# Reshaping a minibinder for a NirD/YgiW/YdeI family stress tolerance protein

The target, an alphaproteobacterial protein, has this sequence: MKTRFFVTAAMVLAATGAYAQYTGPSAEKVAGSVKEILAKPVDDQKVVLQGSLVKHVKNDRYIFADSTGQIQVEIDTEDFPAGMKVSDKSRVEIVGEVEKHLMGDPEIDVDTVRML

The starting binder is 93 residues long: EEEEEVLLEIEVEDPEGRREATLTVFRRGDDLYLRARLVEKNEEGSISVFEGELEATEEMLELLKSHKKQPDPKKAFKRVMRDMENLEDYFNQ

In silico complex, binder last:
């Protein structure tokens, strides 16, 4: 059994609290345009963008365009809407994260594609 | 001949074992370097090897440290292979 005869400093603290519920403001940033991403790319930054997949490059890579610019994105086949055909005429929302590379331009690793 | 101190190494392989890629950051003297190595098995069974080395920055080291923490082996492989493609292009210009 530990003995505690040291002066608990004059500011003895008893901390009891219920926590884990935080409802205040969040500092997380979500990028909303291609221009914003390309101007100051932050690895793993969340993005939500609306535009079109204007070109298939190769494999799972596409060019996404909004009114502010174009950026290459990576989209696994299973992340496309099931049973839907997406073309360069389709307006879509993509949700994902910025991916920085050792060299070259940043890209987006897309988690979901939704038809608008 | 200066000693090389390896600071970070990332090694990935595709599921079929056809491609194995290694990115190594090391210090030689006061400078950082990045070594890239890609081994591919061709359909005929022959092996081709790409290897290159360039001076690295602290930002490259920090980015690769972050990439190495990726727990999903599929994402880890894709990320290294994209870096490898860009490095091959750099060395061929």
């Amino acid at each position: 059994m530990k003995t505690r005869f040291f002066v608990t400093a004059a500011m003895v603290l008893a901390a009891t609290g219920a926590y884990a519920q935080y409802t205040g403001p969040s500092a997380e940033k979500v990028a909303g345009s291609v221009k914003e991403i390309l101007a100051k790319p932050v690895d793993d930054q969340k993005v939500v963008l609306q535009g079109s997949l204007v070109k298939h490059v190769k494999n799972d890579r596409y060019i996404f365009a909004d009114s502010t610019g174009q950026i290459q994105v990576e989209i696994d086949t299973e992340d496309f809407p099931a049973g839907m055909k997406v073309s360069d005429k389709s307006r879509v929302e993509i949700v994902g994260e910025v991916e920085k590379h050792l060299m070259g331009d940043p890209e987006i690793d897309v988690d979901t594609v939704r038809m608008l | 001949e200066e000693e090389e101190e390896v600071l970070l190494e990332i090694e990935v392989e595709d599921p079929e074992g056809r491609r194995e890629a290694t990115l190594t950051v090391f210090r030689r003297g006061d400078d950082l370097y990045l070594r890239a190595r890609l081994v591919e098995k061709n359909e005929e069974g022959s092996i081709s090897v790409f290897e290159g080395e360039l001076e690295a920055t602290e930002e490259m080291l920090e980015l690769l440290k972050s990439h190495k923490k990726q727990p999903d082996p599929k994402k880890a492989f894709k990320r290294v292979m994209r870096d490898m493609e860009n490095l091959e292009d750099y060395f061929n210009q």

The site centers on a target loop, K100 through M103, where L102 and M103 offer hydrophobic side chains. Nearby lie the target's acidic D43, D76, E78, E99 and E107, and its basic R61. The binder meets this surface with two helices. All structures and binding outcomes here are computational predictions, and none has been measured. Each design mutates the reference, meaning the best binder so far.

## 1. What does L23H+L34N do?

Both leucines sit in binder strands and graze the target's L102. The predicted effect is negative. The replacements still only graze L102, and the pose shifts. Polar side chains may suit this hydrophobic neighborhood poorly, or disturb the binder's own packing.

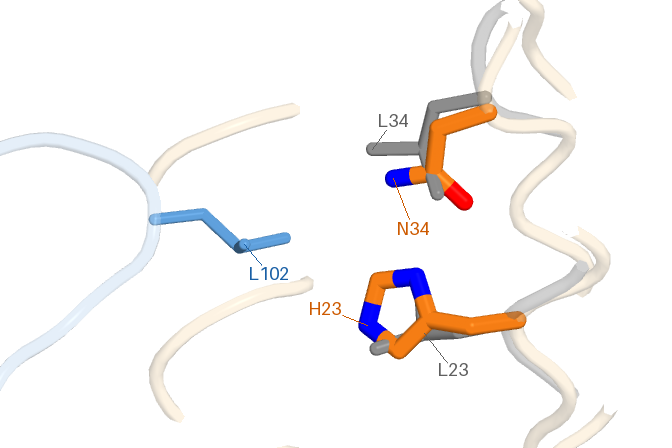
L23H+L34N near the target's L102, with old side chains gray, new ones orange and target residues blue. These views use one predicted model apiece and draw its polar contacts as dashes; the text counts only contacts that most of the models share.

## 2. How does L54N+R82E fare?

The binder's L54 brushes the target's M103. Its R82, in the second helix, forms a salt bridge with E107 and packs against H101 and the like-charged R61.

By the model, this design is far less likely to bind. E82 pairs with R61 but faces the target's E74, E99 and E107, while N54 loses steady contact and the binder's K74 and E85 lose salt bridges. Repulsion is a plausible cause, though L54N may contribute.

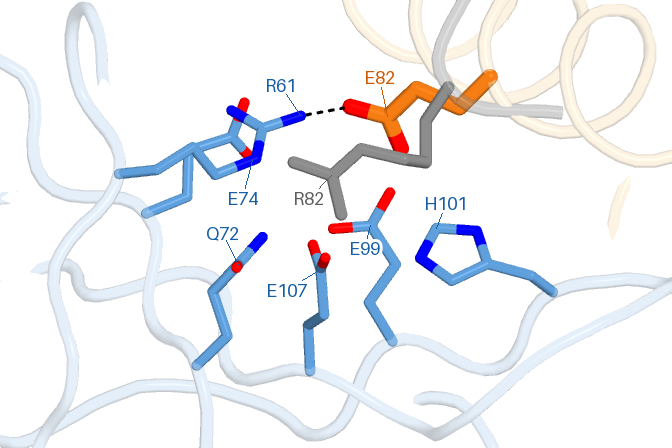
R82E with the target's R61, E74, E99, H101 and E107.

## 3. What comes of L63N+K75R+D83M?

L63, in the binder's first helix, packs against the target's D43, K100, H101 and L102. K75 lightly touches D109 and D111, and D83 rests on L102 and hydrogen-bonds to its backbone.

The predicted effect is strongly negative, with no reliable placement of the binder. Losing the leucine's packing or the backbone bond could each be responsible.

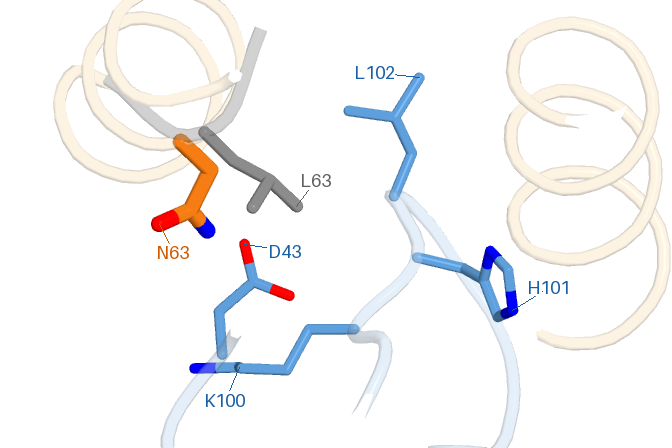
L63N, overlaid on the reference pose, with the target's D43 and K100 through L102.

## 4. What about D83S+Y90F?

D83 supplies that bond to the target's L102, and the binder's Y90 lies against M103. The model finds this variant less likely to bind. F90 keeps the M103 contact and S83 still packs on L102, but the hydrogen bond is gone, possibly because serine is too short.

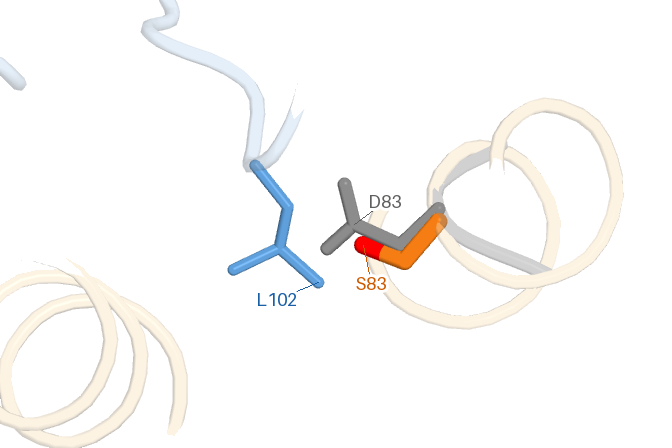
D83S beside the target's L102.

## 5. How does L63Y play out?

This swaps the leucine lying along the target loop for an aromatic ring. The predicted effect is negative. Y63 keeps the loop contacts and hydrogen-bonds to the K100 backbone, but leaves D43, and the binder's H67 loses its own bond to K100. The pose shifts, bringing the binder's L34 and L87 against L102. Tyrosine may be too bulky for the original fit.

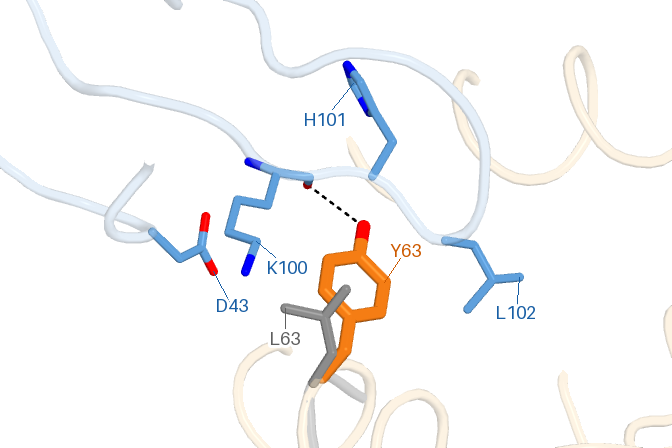
L63Y with the target's D43, K100, H101 and L102.

## 6. What happens with L34K+L63E+D83E?

All three original residues touch the target's L102, though L34 does so only faintly. Binding becomes much less likely in the model, which cannot settle on a pose. New charges around an exposed leucine probably make it costly to bury.

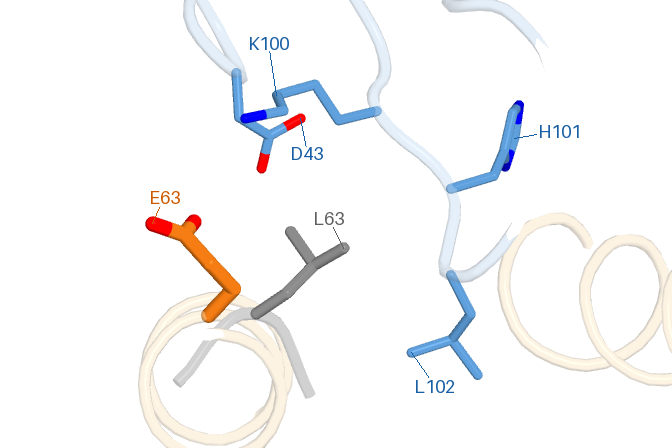
L63E, overlaid on the reference pose, with the target's D43 and K100 through L102.

## 7. Does I10V+P73E matter?

Neither the binder's I10, in the first strand, nor P73, in the second helix, touches the target consistently. The predicted effect is positive, and this design becomes the reference.

The new residues also stay clear of the target, and the binder's H67 loses its bond to the K100 backbone. The contacts do not explain the gain, which may arise within the binder's fold.

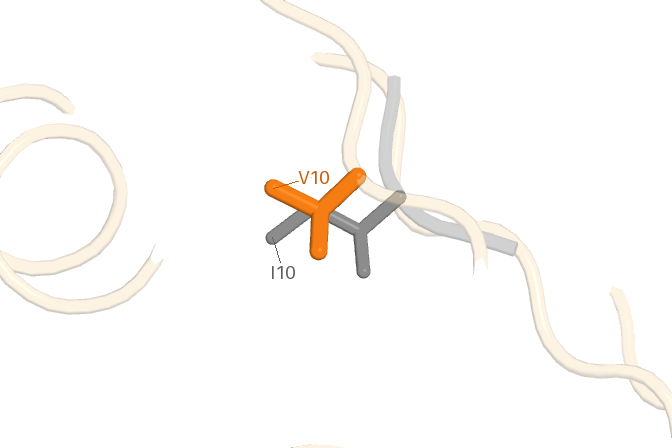
I10V, with no target residue close enough to show.

## 8. Where does L23N+L64N lead?

The binder's L23 grazes the target's L102, and L64 packs against it from the first helix. This pair is far less likely to bind, by the model.

Both asparagines make only faint contact with L102. The binder's L34 now packs there, and S66 replaces H67 in bonding to the target's D43. Thinning the hydrophobic cover around L102, or weakening the binder's core, could explain the drop.

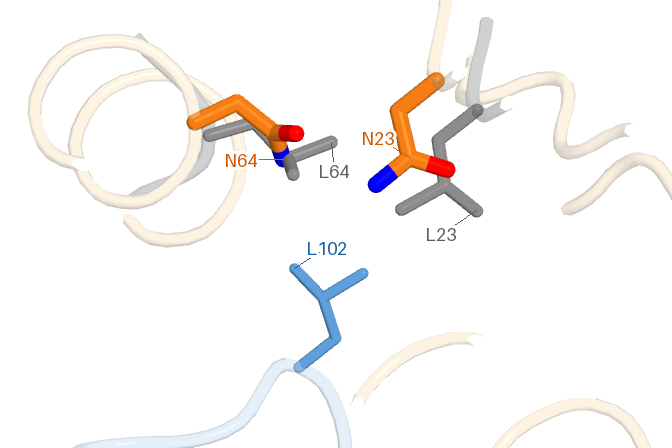
L23N+L64N around the target's L102.

## 9. What does N86I change?

N86, in the binder's second helix, hydrogen-bonds to the backbone of the target's M103. The model rates the mutant more likely to bind, making it the reference.

I86 gives up that bond and packs against H101 and M103. The binder's D83 also gains contact with H101, while H67 loses its bond to D43. Nonpolar packing appears to be worth more here than the polar link.

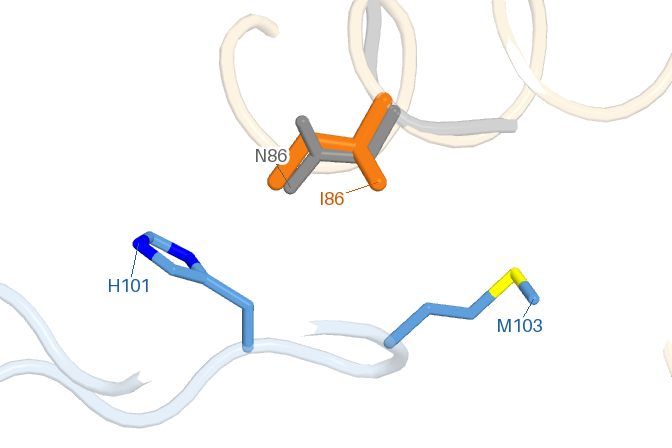
N86I with the target's H101 and M103.

## 10. How does R82I fare?

The binder's R82 pairs with the target's E107 and lies against R61 and H101. The predicted effect is large and negative.

I82 retains only H101, and the binder's D83 loses its contact there. New salt bridges, from binder K75 to D109 and binder E85 to K58, do not compensate. As with glutamate, the E107 pairing disappears, suggesting that arginine's reach and charge outweigh its closeness to R61.

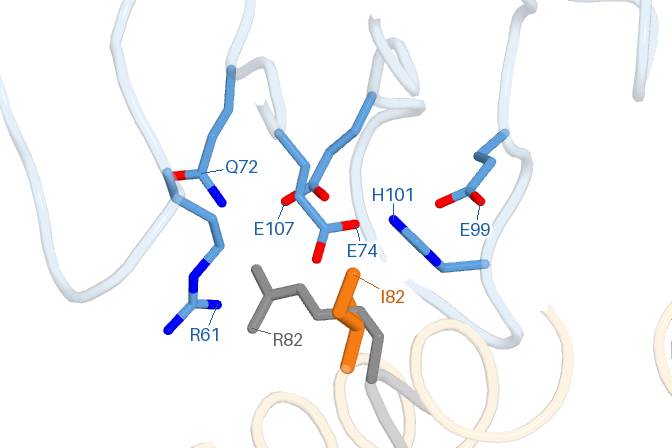
R82I with the target's R61, E74, E99, H101 and E107.

## 11. What follows from K65Y+K69L?

Both lysines belong to the binder's first helix. K65 touches the target's F6, while K69 has no regular partner. By the model, binding is much less likely, and no dependable pose emerges. Those sparse original contacts leave the size of the loss unexplained.

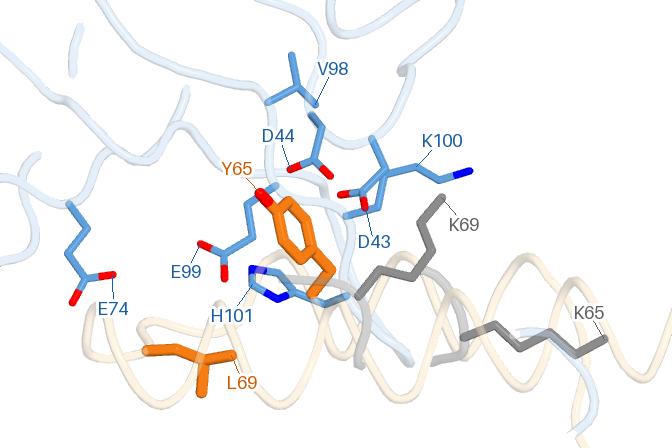
K65Y+K69L, overlaid on the reference pose, with target residues including D43, D44, E99 and K100.

## 12. What does H67Y+Q70N+I86N do?

The binder's H67 skims the target's D43 and K100, Q70 sits in a loop without steady contact, and I86 packs against H101 and M103. The predicted effect is negative.

Y67 skims K100 and L102, and N86 regains its backbone bond. The pose shifts and salt bridges rearrange, with binder R79 losing the target's D44. The result fits the earlier preference for isoleucine at 86, though the other mutations may share the blame.

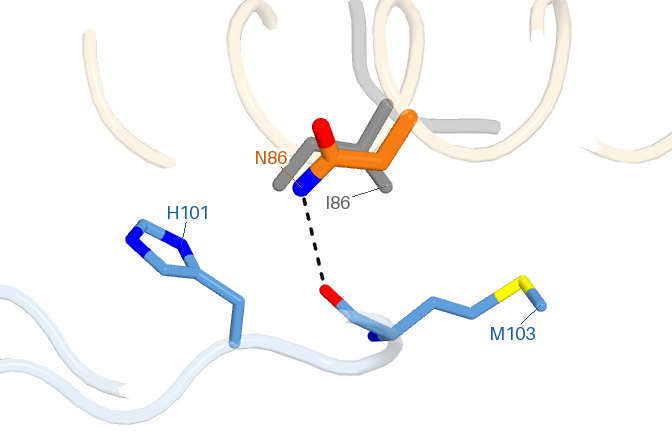
I86N with the target's H101 and M103.

## 13. How about K65F+Y90W?

The binder's K65 rests on the target's F6, and Y90 on M103. The model sees little change, so the reference stays.

F65 makes no steady contact, W90 keeps M103, and the shifted pose loses the salt bridge from binder K78 to E74. Position 90 seems to accommodate a larger ring, and the F6 contact looks dispensable.

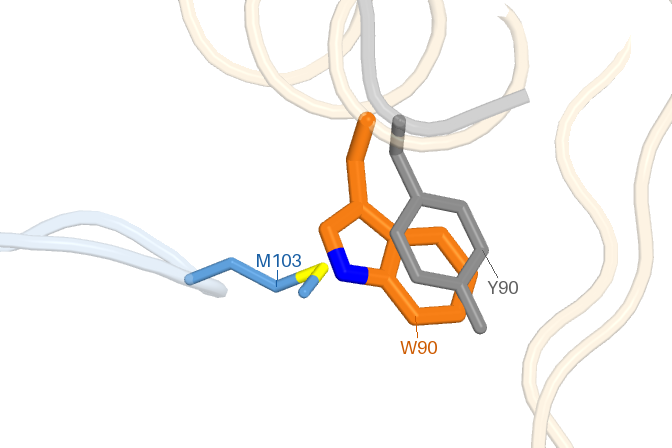
Y90W against the target's M103.

## 14. What comes of L8V+K41E+D83N?

L8 and K41 sit in binder strands without steady target contact. D83 packs against the target's H101 and L102 and bonds to the L102 backbone. This design is more likely to bind, by the model, and takes over as the reference.

N83 keeps those contacts, while V8 and E41 add none. As the pose shifts, binder L34 replaces L64 against L102, and H67 bonds to D43 again. A neutral amide may be easier to bury than aspartate, but its contribution is not isolated.

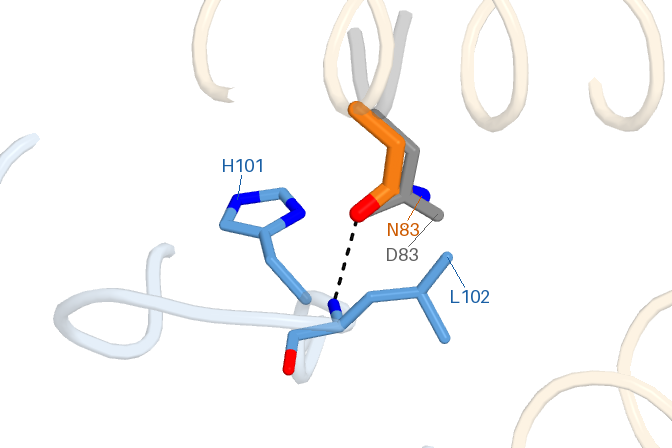
D83N with the target's H101 and L102.

## 15. Does K68A matter?

K68, in the binder's first helix, has no consistent target partner. The predicted effect is roughly neutral, and the mutation is not kept. Although the pose shifts, A68 makes no steady contact either, suggesting that the interface does not depend on this side chain.

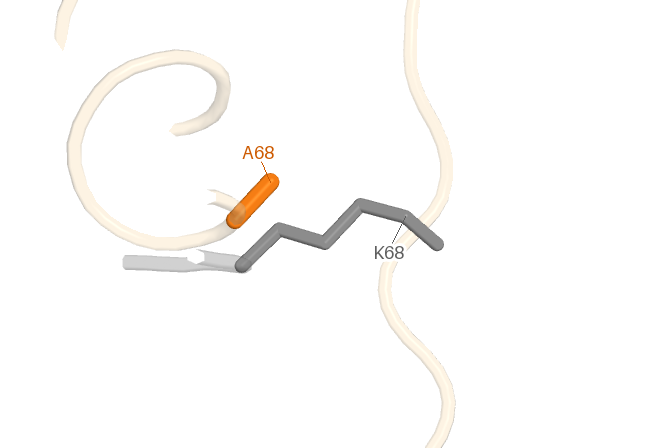
K68A, with no target residue close enough to show.

## 16. What happens with E11K+Y33M+K68A?

None of these binder residues steadily touches the target. Binding is about as likely as before in the model, and the reference stands.

In a shifted pose, K11 forms a backbone-to-backbone hydrogen bond with the target's T8, A68 brushes A9, and M33 stays clear. These contacts outside the main site apparently add little.

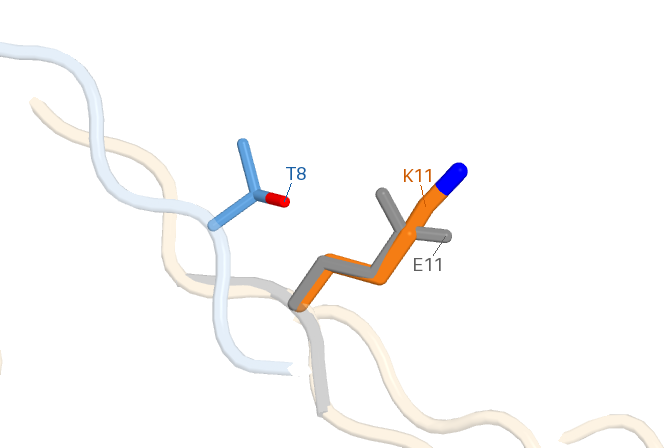
E11K beside the target's T8.

## 17. How does L34V+L63W+N83V fare?

All three original residues pack against the target's L102, with L63 spanning the loop and N83 bonding to its backbone. The predicted effect is sharply negative, and the binder's position becomes uncertain. Tryptophan may crowd the loop, and valine at 83 cannot form a side-chain hydrogen bond, but the causes cannot be separated.

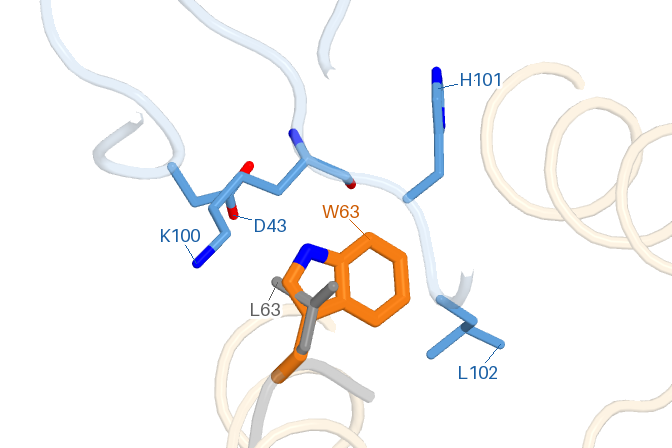
L63W, overlaid on the reference pose, with the target's D43 and K100 through L102.

## What this target wants

Design 14 is the best overall, carrying L8V+I10V+K41E+P73E+D83N+N86I. The model places it confidently and finds it far more likely to bind than the start.

Its sequence is: EEEEEVLVEVEVEDPEGRREATLTVFRRGDDLYLRARLVEENEEGSISVFEGELEATEEMLELLKSHKKQPDEKKAFKRVMRNMEILEDYFNQ

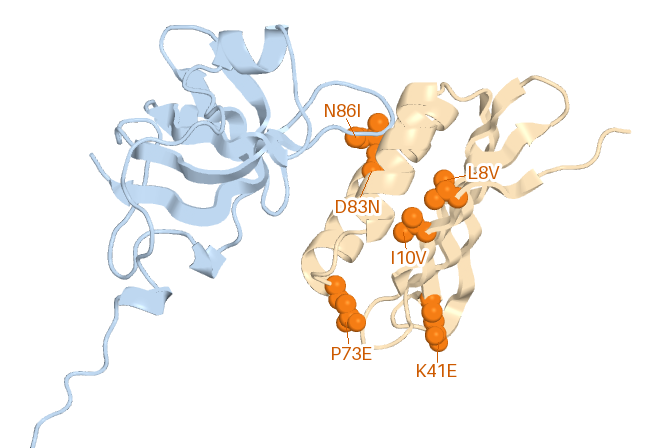
The final complex, with the target pale blue, the binder pale orange and mutated side chains as orange spheres.

The predictions favor a hydrophobic cradle for the target loop. Binder L23, L34, M60 and L63 surround L102, while I86, L87 and Y90 cover M103. Leucine fares best among the residues tried at 63, and isoleucine beats asparagine at 86. Position 83 appears to want a side chain that can bond to the L102 backbone, as asparagine does.

Around that cradle, the model favors positive charge facing the target's acids. Binder R82 pairs with E107, supported by salt bridges from K74, K75, K78 and R79. Binder E59 and E85 meet the target's K100 and R61.

The predictions argue against replacing R82, putting a bulky ring at 63, or swapping the leucines around L102 for polar or charged residues, though that last lesson rests on combined mutations.